Designing a minibinder against a NifU N-terminal domain protein

This site posed a problem of mixed chemistry: leucine and valine side chains lay among lysines and small polar residues, so a binder had to cover nonpolar surface while accommodating groups that normally face water. The target was the NIF system FeS cluster assembly NifU N-terminal domain-containing protein from Candidatus Pelagibacteraceae.

Target sequence: MDLEILKIASNTENHKVVKNHTHLSKNKNPICGDEMEISLLVKNDVIEDIGYQCKSCVYCQASVSMLSIKIKNKKIDQIKHLFSSVESFFDNTEIKINKEWQDFKKILNKKNISRKECLLLPFRTISKALKFKL

Starting minibinder, 66 residues: GALELFLRAFERSSREGKAEFLREFGEVIERIEKADEEEAERIIEEFLRDMENNTEEFREILAAAR

The two are predicted to dock like this:
Amino acid sequence: MDLEILKIASNTENHKVVKNHTHLSKNKNPICGDEMEISLLVKNDVIEDIGYQCKSCVYCQASVSMLSIKIKNKKIDQIKHLFSSVESFFDNTEIKINKEWQDFKKILNKKNISRKECLLLPFRTISKALKFKL
Amino acid sequence: GALELFLRAFERSSREGKAEFLREFGEVIERIEKADEEEAERIIEEFLRDMENNTEEFREILAAAR
Repeated sequence: MDLEILKIASNTENHKVVKNHTHLSKNKNPICGDEMEISLLVKNDVIEDIGYQCKSCVYCQASVSMLSIKIKNKKIDQIKHLFSSVESFFDNTEIKINKEWQDFKKILNKKNISRKECLLLPFRTISKALKFKL
Repeated sequence: GALELFLRAFERSSREGKAEFLREFGEVIERIEKADEEEAERIIEEFLRDMENNTEEFREILAAAR
């Protein structure tokens, strides 16, 4: 375990419920039992606000924290490539992605592959909310 | 070390306890980042003692995690 995972998880600014949400979804990791709820305010295809509630391991907490910060104020089309590429981070250390998503290499990497399902739960939960292809 | 104890305590915590652990730890993370390894260890140890002293839930959890 490294301190960077804990640093990322400790940013709790979006650990909340967006009360005027337009999208809401819940998901559970069937293997470890981690639970997550995501609320989004989407206006004109922009994610104007995002909140999460979870009972989960520190890896999942880090993943949803970073994801919430990085996608806030982005257009849904801007995040599609990130979401379609998430599994490749674990297999490809030289993955070509937008500069704004490079920080995800800090958590989505081969070192953390044993926690892959924990790390991906937030992505799957948001994909469910936005009806992205699973 | 202190980081391993933190993680064991975090894993044993309730849903609300996990959120509180992270929220409170976030207040010391900048100090930890500026510290060398020995000082970072002491800061985490002090943090865990403060959590232990402030709530019965965390006292029980940290006792079990040790």

All structures and outcomes here were computed predictions about the interface, and none was measured in a laboratory.

At the start, the binder's first helix set Phe6 against target Leu6, Leu7 against target Val58, and Phe10 against target Cys57, Val58 and Gln61. Its second helix ran from target Cys54 and Lys55 across to the target helix bearing Leu3, Leu6, Lys7 and Ala9, where binder Glu33 formed a salt bridge with target Lys7. Each round made one or more replacements in the best design so far, called the template.

1. Glutamate 11 to phenylalanine in the first helix, with isoleucine 32 to valine in the second, gave a far lower predicted affinity. Binder Glu11 had made no lasting contact with the target, while Ile32 had rested on target Leu3. The variant could not be placed reliably, so its contacts offered no explanation. A shorter reach toward Leu3 or the loss of an exposed charge could have been responsible, and the starting design remained the template.

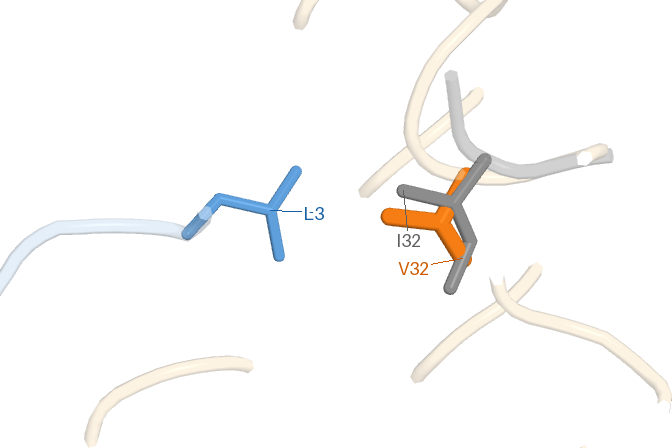
Isoleucine 32 to valine near target Leu3, with the variant laid onto the earlier pose, the old side chain gray, the new one orange and the target residue blue. Each close-up shows one of several predicted models, with close polar atoms joined by dashes; only those that persist from model to model count as bonds in the text.

2. Alanine 19 to leucine, in the second helix, was predicted to bind far more tightly. The alanine had only grazed target His15, whereas the leucine lay against both Thr12 and His15 in that loop. Binder Arg23 also settled against target Thr12 and formed a hydrogen bond with it. The larger side chain probably filled space that a methyl group left open and steadied the neighboring helical turn. This variant became the template.

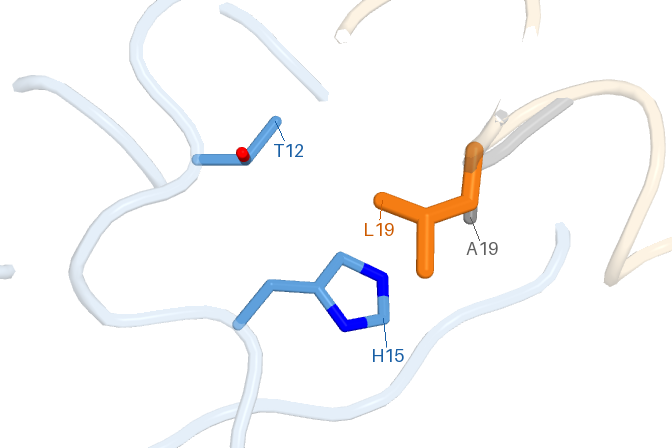
Alanine 19 to leucine, beside target Thr12 and His15.

3. Leucine 7 to aspartate, in the first helix, left predicted affinity about the same. In the template this leucine lay against target Met1. Aspartate kept that contact and added a salt bridge to target Arg115, while binder Leu22 gained contact with target Thr12. The charge pair may have only just repaid the cost of drawing a short carboxylate side chain away from water. The replacement was not kept.

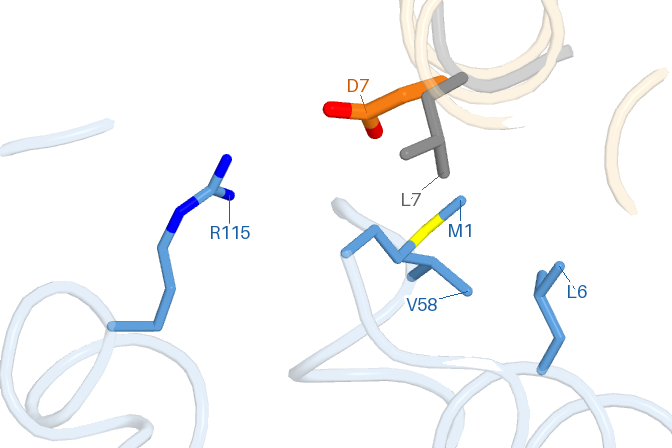
Leucine 7 to aspartate, with target Met1, Leu6, Val58 and Arg115.

4. Phenylalanine 6 to leucine, also in the first helix, was expected to hurt greatly. Both side chains touched target Leu6, and binder Leu7 now reached it too, but binder Arg23 lost its hydrogen bond and packing with target Thr12. That distant loss suggested that the bulk of the ring helped set how the whole binder sat on the target. The template retained Phe6.

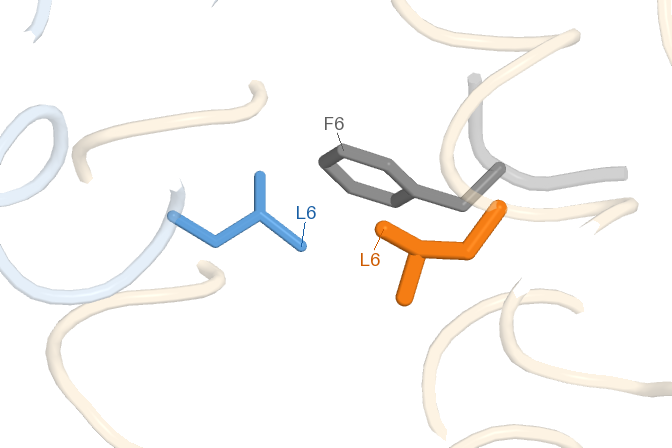
Phenylalanine 6 to leucine in the binder, next to the target's Leu6.

5. Phenylalanine 10 to threonine lowered predicted affinity sharply. From the first helix, the ring had covered target Cys57, Val58 and Gln61, and without it no dependable binding arrangement emerged. Threonine is short and branched close to the backbone, so it probably could not span that surface, and it also suits helices less well. The variant was dropped.

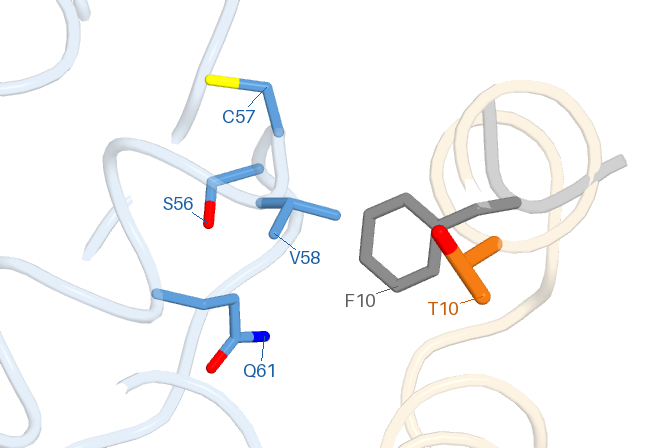
Phenylalanine 10 to threonine, with target Ser56, Cys57, Val58 and Gln61.

6. With leucine 3 to methionine in the first helix and arginine 15 to valine in the second, the binder was predicted to bind more weakly. Methionine kept the leucine's contact with target Leu6 and added target Met1, and valine touched target Lys55 as arginine had. Elsewhere, binder Leu22 reached target Thr12, while binder Glu33 no longer lay against target Lys7. These mixed changes did not clearly explain the decline or single out either replacement, and neither was kept.

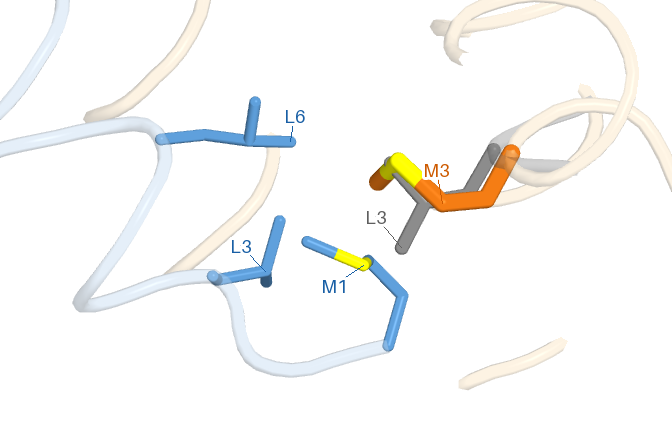
Leucine 3 to methionine in the binder, near target Met1, Leu3 and Leu6.

7. Leucine 22 to methionine and isoleucine 29 to tyrosine, both in the second helix, were together expected to hurt severely. Binder Leu22 had bridged target Ala9 and Gln61, and Ile29 had lain along target Lys7. The variant's position on the target was uncertain. A more flexible chain at 22 or a bulky ring at 29 might have spoiled the fit, but their effects could not be separated. The template was unchanged.

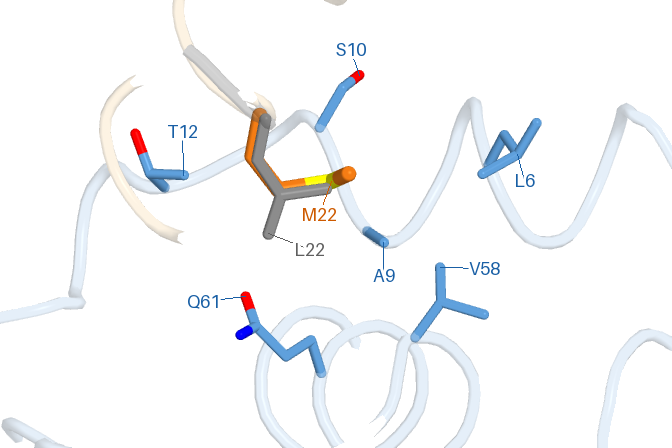
Leucine 22 to methionine, among target Leu6, Ala9, Ser10, Thr12, Val58 and Gln61.

8. Leucine 22 to serine, made alone, gave a much lower predicted affinity. Where leucine had fitted against target Ala9 and Gln61, the serine variant yielded no trustworthy complex. A small hydroxyl side chain probably left a gap in the middle of the interface, where nonpolar bulk had linked separate target helices. Leu22 stayed in the template.

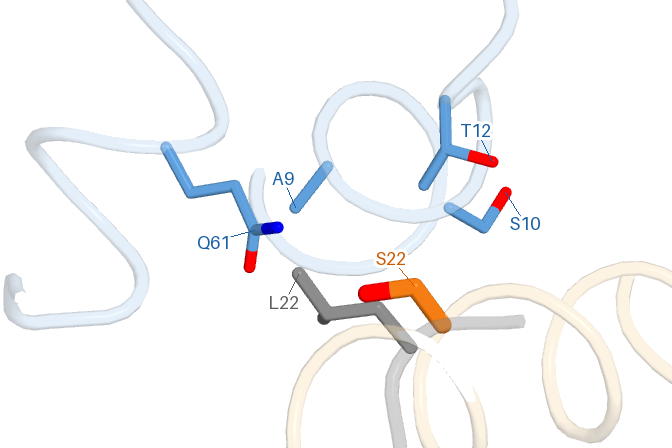
Leucine 22 to serine, with target Ala9, Ser10, Thr12 and Gln61.

9. Phenylalanine 10 to asparagine, paired with lysine 18 to leucine, was predicted to bind far more weakly. Binder Phe10 had covered target Cys57, Val58 and Gln61, while Lys18 in the second helix had only brushed target Ser56. No new contacts could be assigned with confidence. Round 5 made loss of the ring the likelier cause, although this pair did not isolate it. Both replacements were discarded.

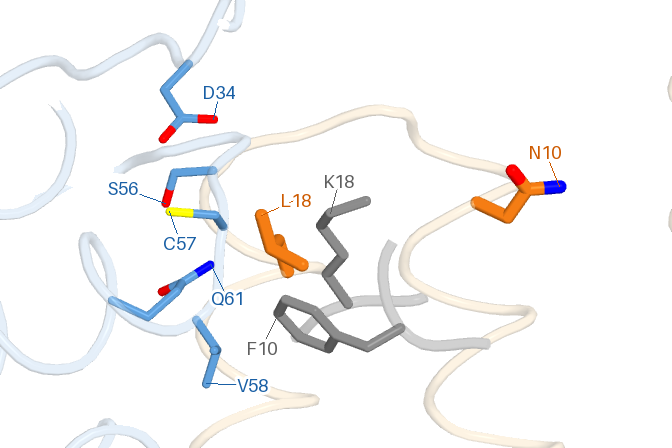
Phenylalanine 10 to asparagine and lysine 18 to leucine, laid onto the earlier pose near target Asp34, Ser56, Cys57, Val58 and Gln61.

10. Glycine 26 to histidine and isoleucine 29 to valine, in the second helix, raised predicted affinity. Glycine had scarcely reached target Ser10. Histidine lay against target Ser10 and Asn11 and hydrogen-bonded to both the backbone and the side chain of Ser10. Valine preserved the contact with target Lys7, and binder Leu22 gained target Thr12. A polar ring suited this polar patch and plausibly drove the gain, though it was never tested alone. Both replacements entered the template.

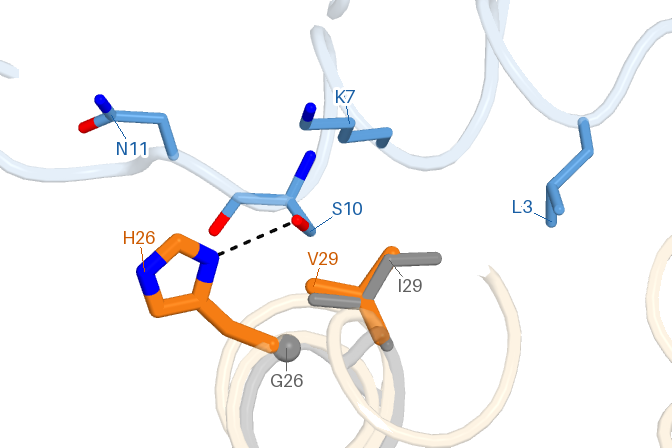
Glycine 26 to histidine and isoleucine 29 to valine, with target Leu3, Lys7, Ser10 and Asn11.

11. Phenylalanine 10 to tyrosine, together with leucine 19 to alanine, was expected to hurt. Tyrosine stayed on target Cys57 and Val58 and formed a hydrogen bond to the backbone of Ser56, but gave up Gln61. Alanine once more only skimmed target His15, and both it and binder Arg23 lost hold of target Thr12. Undoing the round 2 replacement could have accounted for the decline, so the value of tyrosine remained unresolved. The template stood.

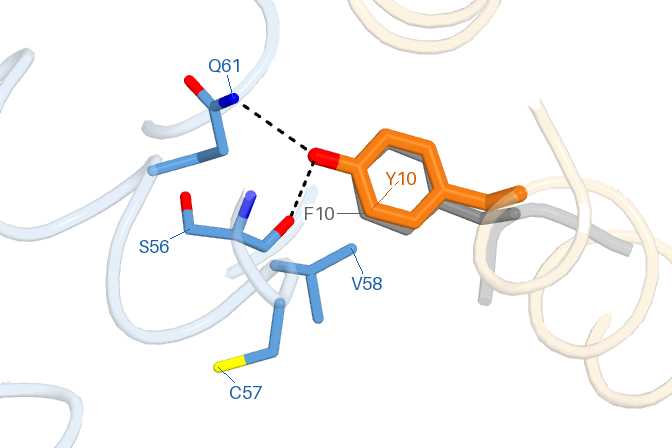
Phenylalanine 10 to tyrosine, beside target Ser56, Cys57, Val58 and Gln61.

12. Leucine 7 to glutamate was predicted to bind more tightly. Glutamate maintained the contact with target Met1 and formed a salt bridge with target Arg115. Meanwhile, the target's Leu3 gained contact with the binder's Leu3 and lost it with binder Phe25. Aspartate had made the same bridge without benefit in round 3, so glutamate's extra methylene may have allowed a more comfortable geometry, although the template had also changed since then. Glu7 was carried forward.

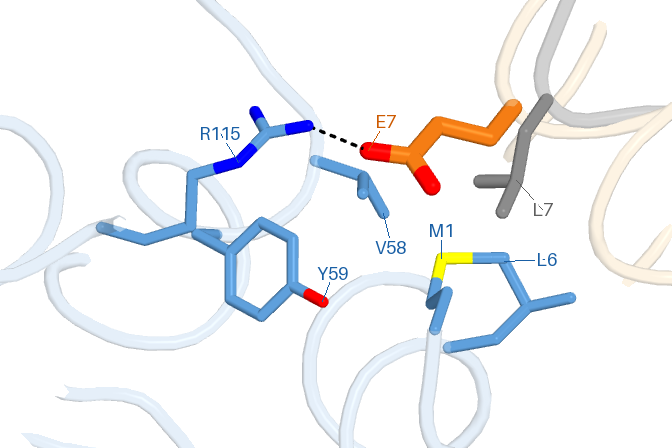
Leucine 7 to glutamate, with target Met1, Leu6, Val58, Tyr59 and Arg115.

13. Glutamate 4 to aspartate, phenylalanine 10 to histidine, alanine 40 to glutamine and asparagine 54 to glutamate were jointly expected to help. In the first helix, Asp4 hydrogen-bonded to the backbone of target Met1, where glutamate had found no stable partner. His10 kept a ring on target Cys57 and Val58 but no longer reached Gln61. In the third helix, Gln40 rested on target Leu3, which alanine had hardly met, and position 54 made no persistent contact before or after. No single replacement could be credited, and all four joined the template.

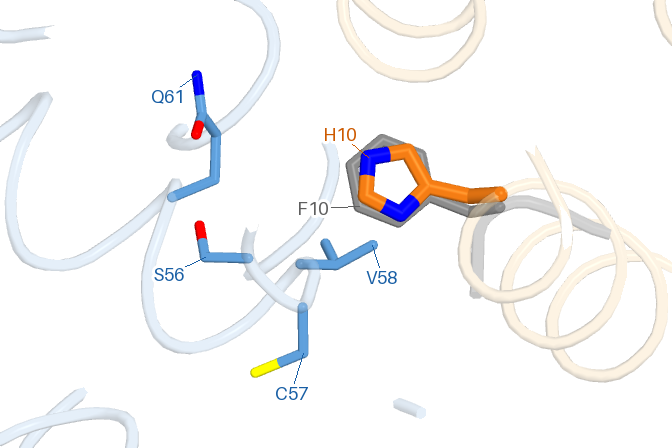
Phenylalanine 10 to histidine, near target Ser56, Cys57, Val58 and Gln61.

14. After leucine 3 to lysine and glutamate 30 to aspartate, predicted affinity was lower. Binder Leu3 had nestled against target Met1 and Leu3, whereas lysine only grazed them, and binder Asp4 lost its hydrogen bond to the Met1 backbone. Position 30, in the second helix, had no regular partner on the target in either form. A charge beside nonpolar side chains seemed the likelier problem, and the pair was set aside.

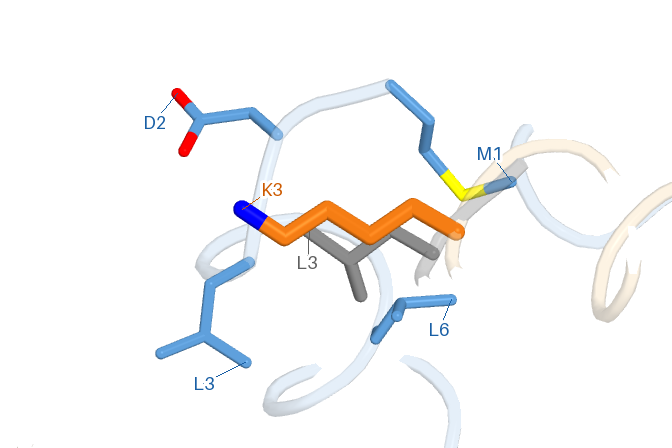
Leucine 3 to lysine in the binder, with target Met1, Asp2, Leu3 and Leu6.

15. Leucine 3 to lysine, this time with isoleucine 43 to glutamate, was predicted to bind much more weakly. The binder sat differently on the target, and lysine retained neither of the leucine's contacts with target Met1 and Leu3. Position 43, in the third helix, did not engage the target steadily in either design. A charge there may have disturbed packing among the binder's own helices, though the target contacts could not show this. Neither replacement was adopted.

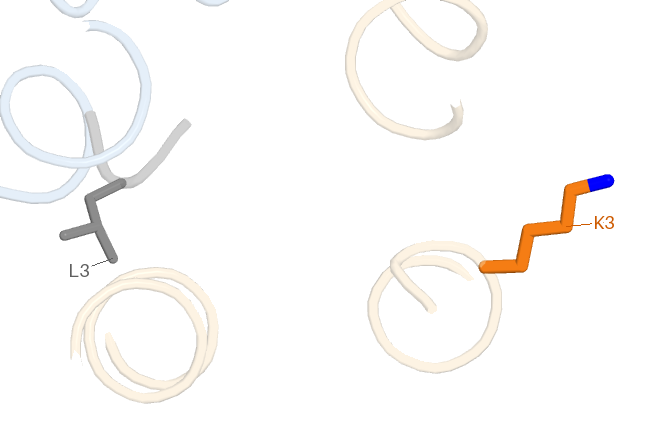
Leucine 3 to lysine, with the old binder laid onto the new pose and no target residue close enough to draw.

16. Phenylalanine 6 to valine, histidine 10 to asparagine, leucine 19 to glycine and arginine 23 to threonine together caused a large fall in predicted affinity. In the template, Phe6 had met target Leu6, His10 had covered target Cys57 and Val58, and Leu19 and Arg23 had held the target loop around Thr12. The variant found no convincing placement. Shrinking side chains on both main helices probably removed too much packing, consistent with earlier rounds, and the template was retained.

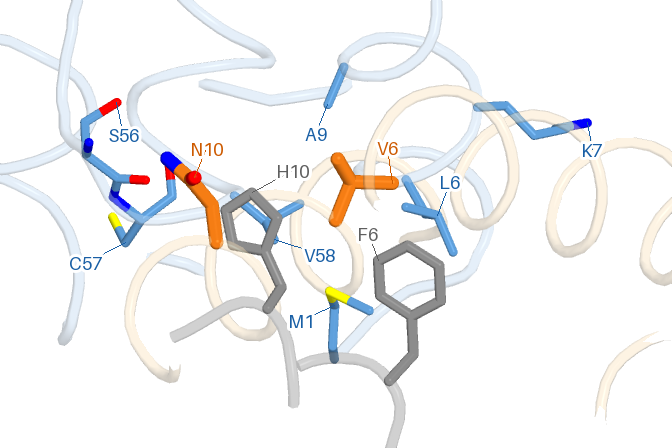
Histidine 10 to asparagine and phenylalanine 6 to valine, laid onto the earlier pose near target residues including Leu6, Cys57 and Val58.

17. Leucine 3 to lysine on its own was expected to hurt. In place of leucine's packing against target Met1 and Leu3, lysine made only a glancing contact with Met1. Binder Asp4 again lost its hydrogen bond, and binder Arg15 came away from target Lys55. Lysine alone was therefore enough for a decline like that of round 14, which suggested that Glu43 had contributed to the larger one in round 15. Leucine was kept.

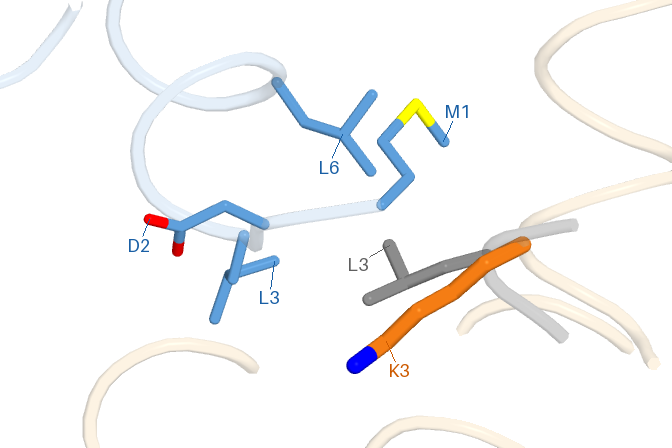
Leucine 3 to lysine in the binder, beside target Met1, Asp2, Leu3 and Leu6.

The best design overall was the template from round 13. It had a confidently modelled interface and a far higher predicted affinity than the start, from which it differed by carrying Asp4, Glu7, His10, Leu19, His26, Val29, Gln40 and Glu54.

Final sequence: GALDLFERAHERSSREGKLEFLREFHEVVERIEKADEEEQERIIEEFLRDMENETEEFREILAAAR

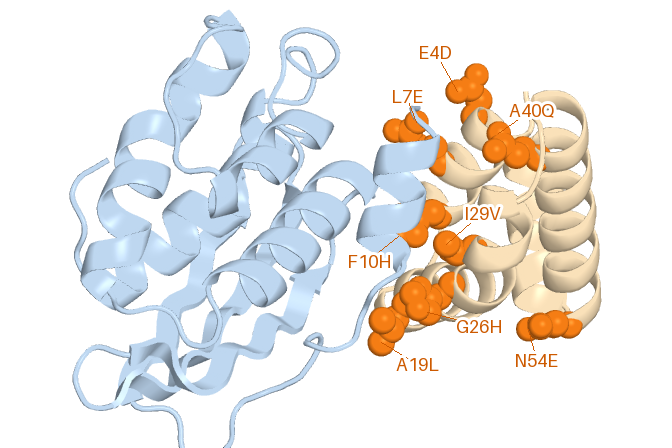
The final complex, with the target pale blue, the binder pale orange and the side chains that differ from the start as orange spheres.

The predictions favored a binder with substantial side chains at the center of the interface: phenylalanine at 6 against target Leu6, a ring such as phenylalanine or histidine at 10 over target Cys57 and Val58, leucine at 19 against target Thr12 and His15, and leucine at 22 between target Ala9 and Gln61. They also preferred leucine to lysine at binder position 3, beside target Met1 and Leu3.

Around that packing, the favored design placed well-matched polar groups: Glu7 toward target Arg115, Arg23 toward target Thr12 and Glu33 toward target Lys7, although only Glu7 was tested singly. Binder His26 at target Ser10, Asp4 at the target Met1 backbone and Gln40 at target Leu3 were supported only in combination with other replacements. The predictions argued against small polar side chains at binder positions 10 and 22, reduced bulk at 6 and 19, lysine at 3 and, less certainly, a charge at 43.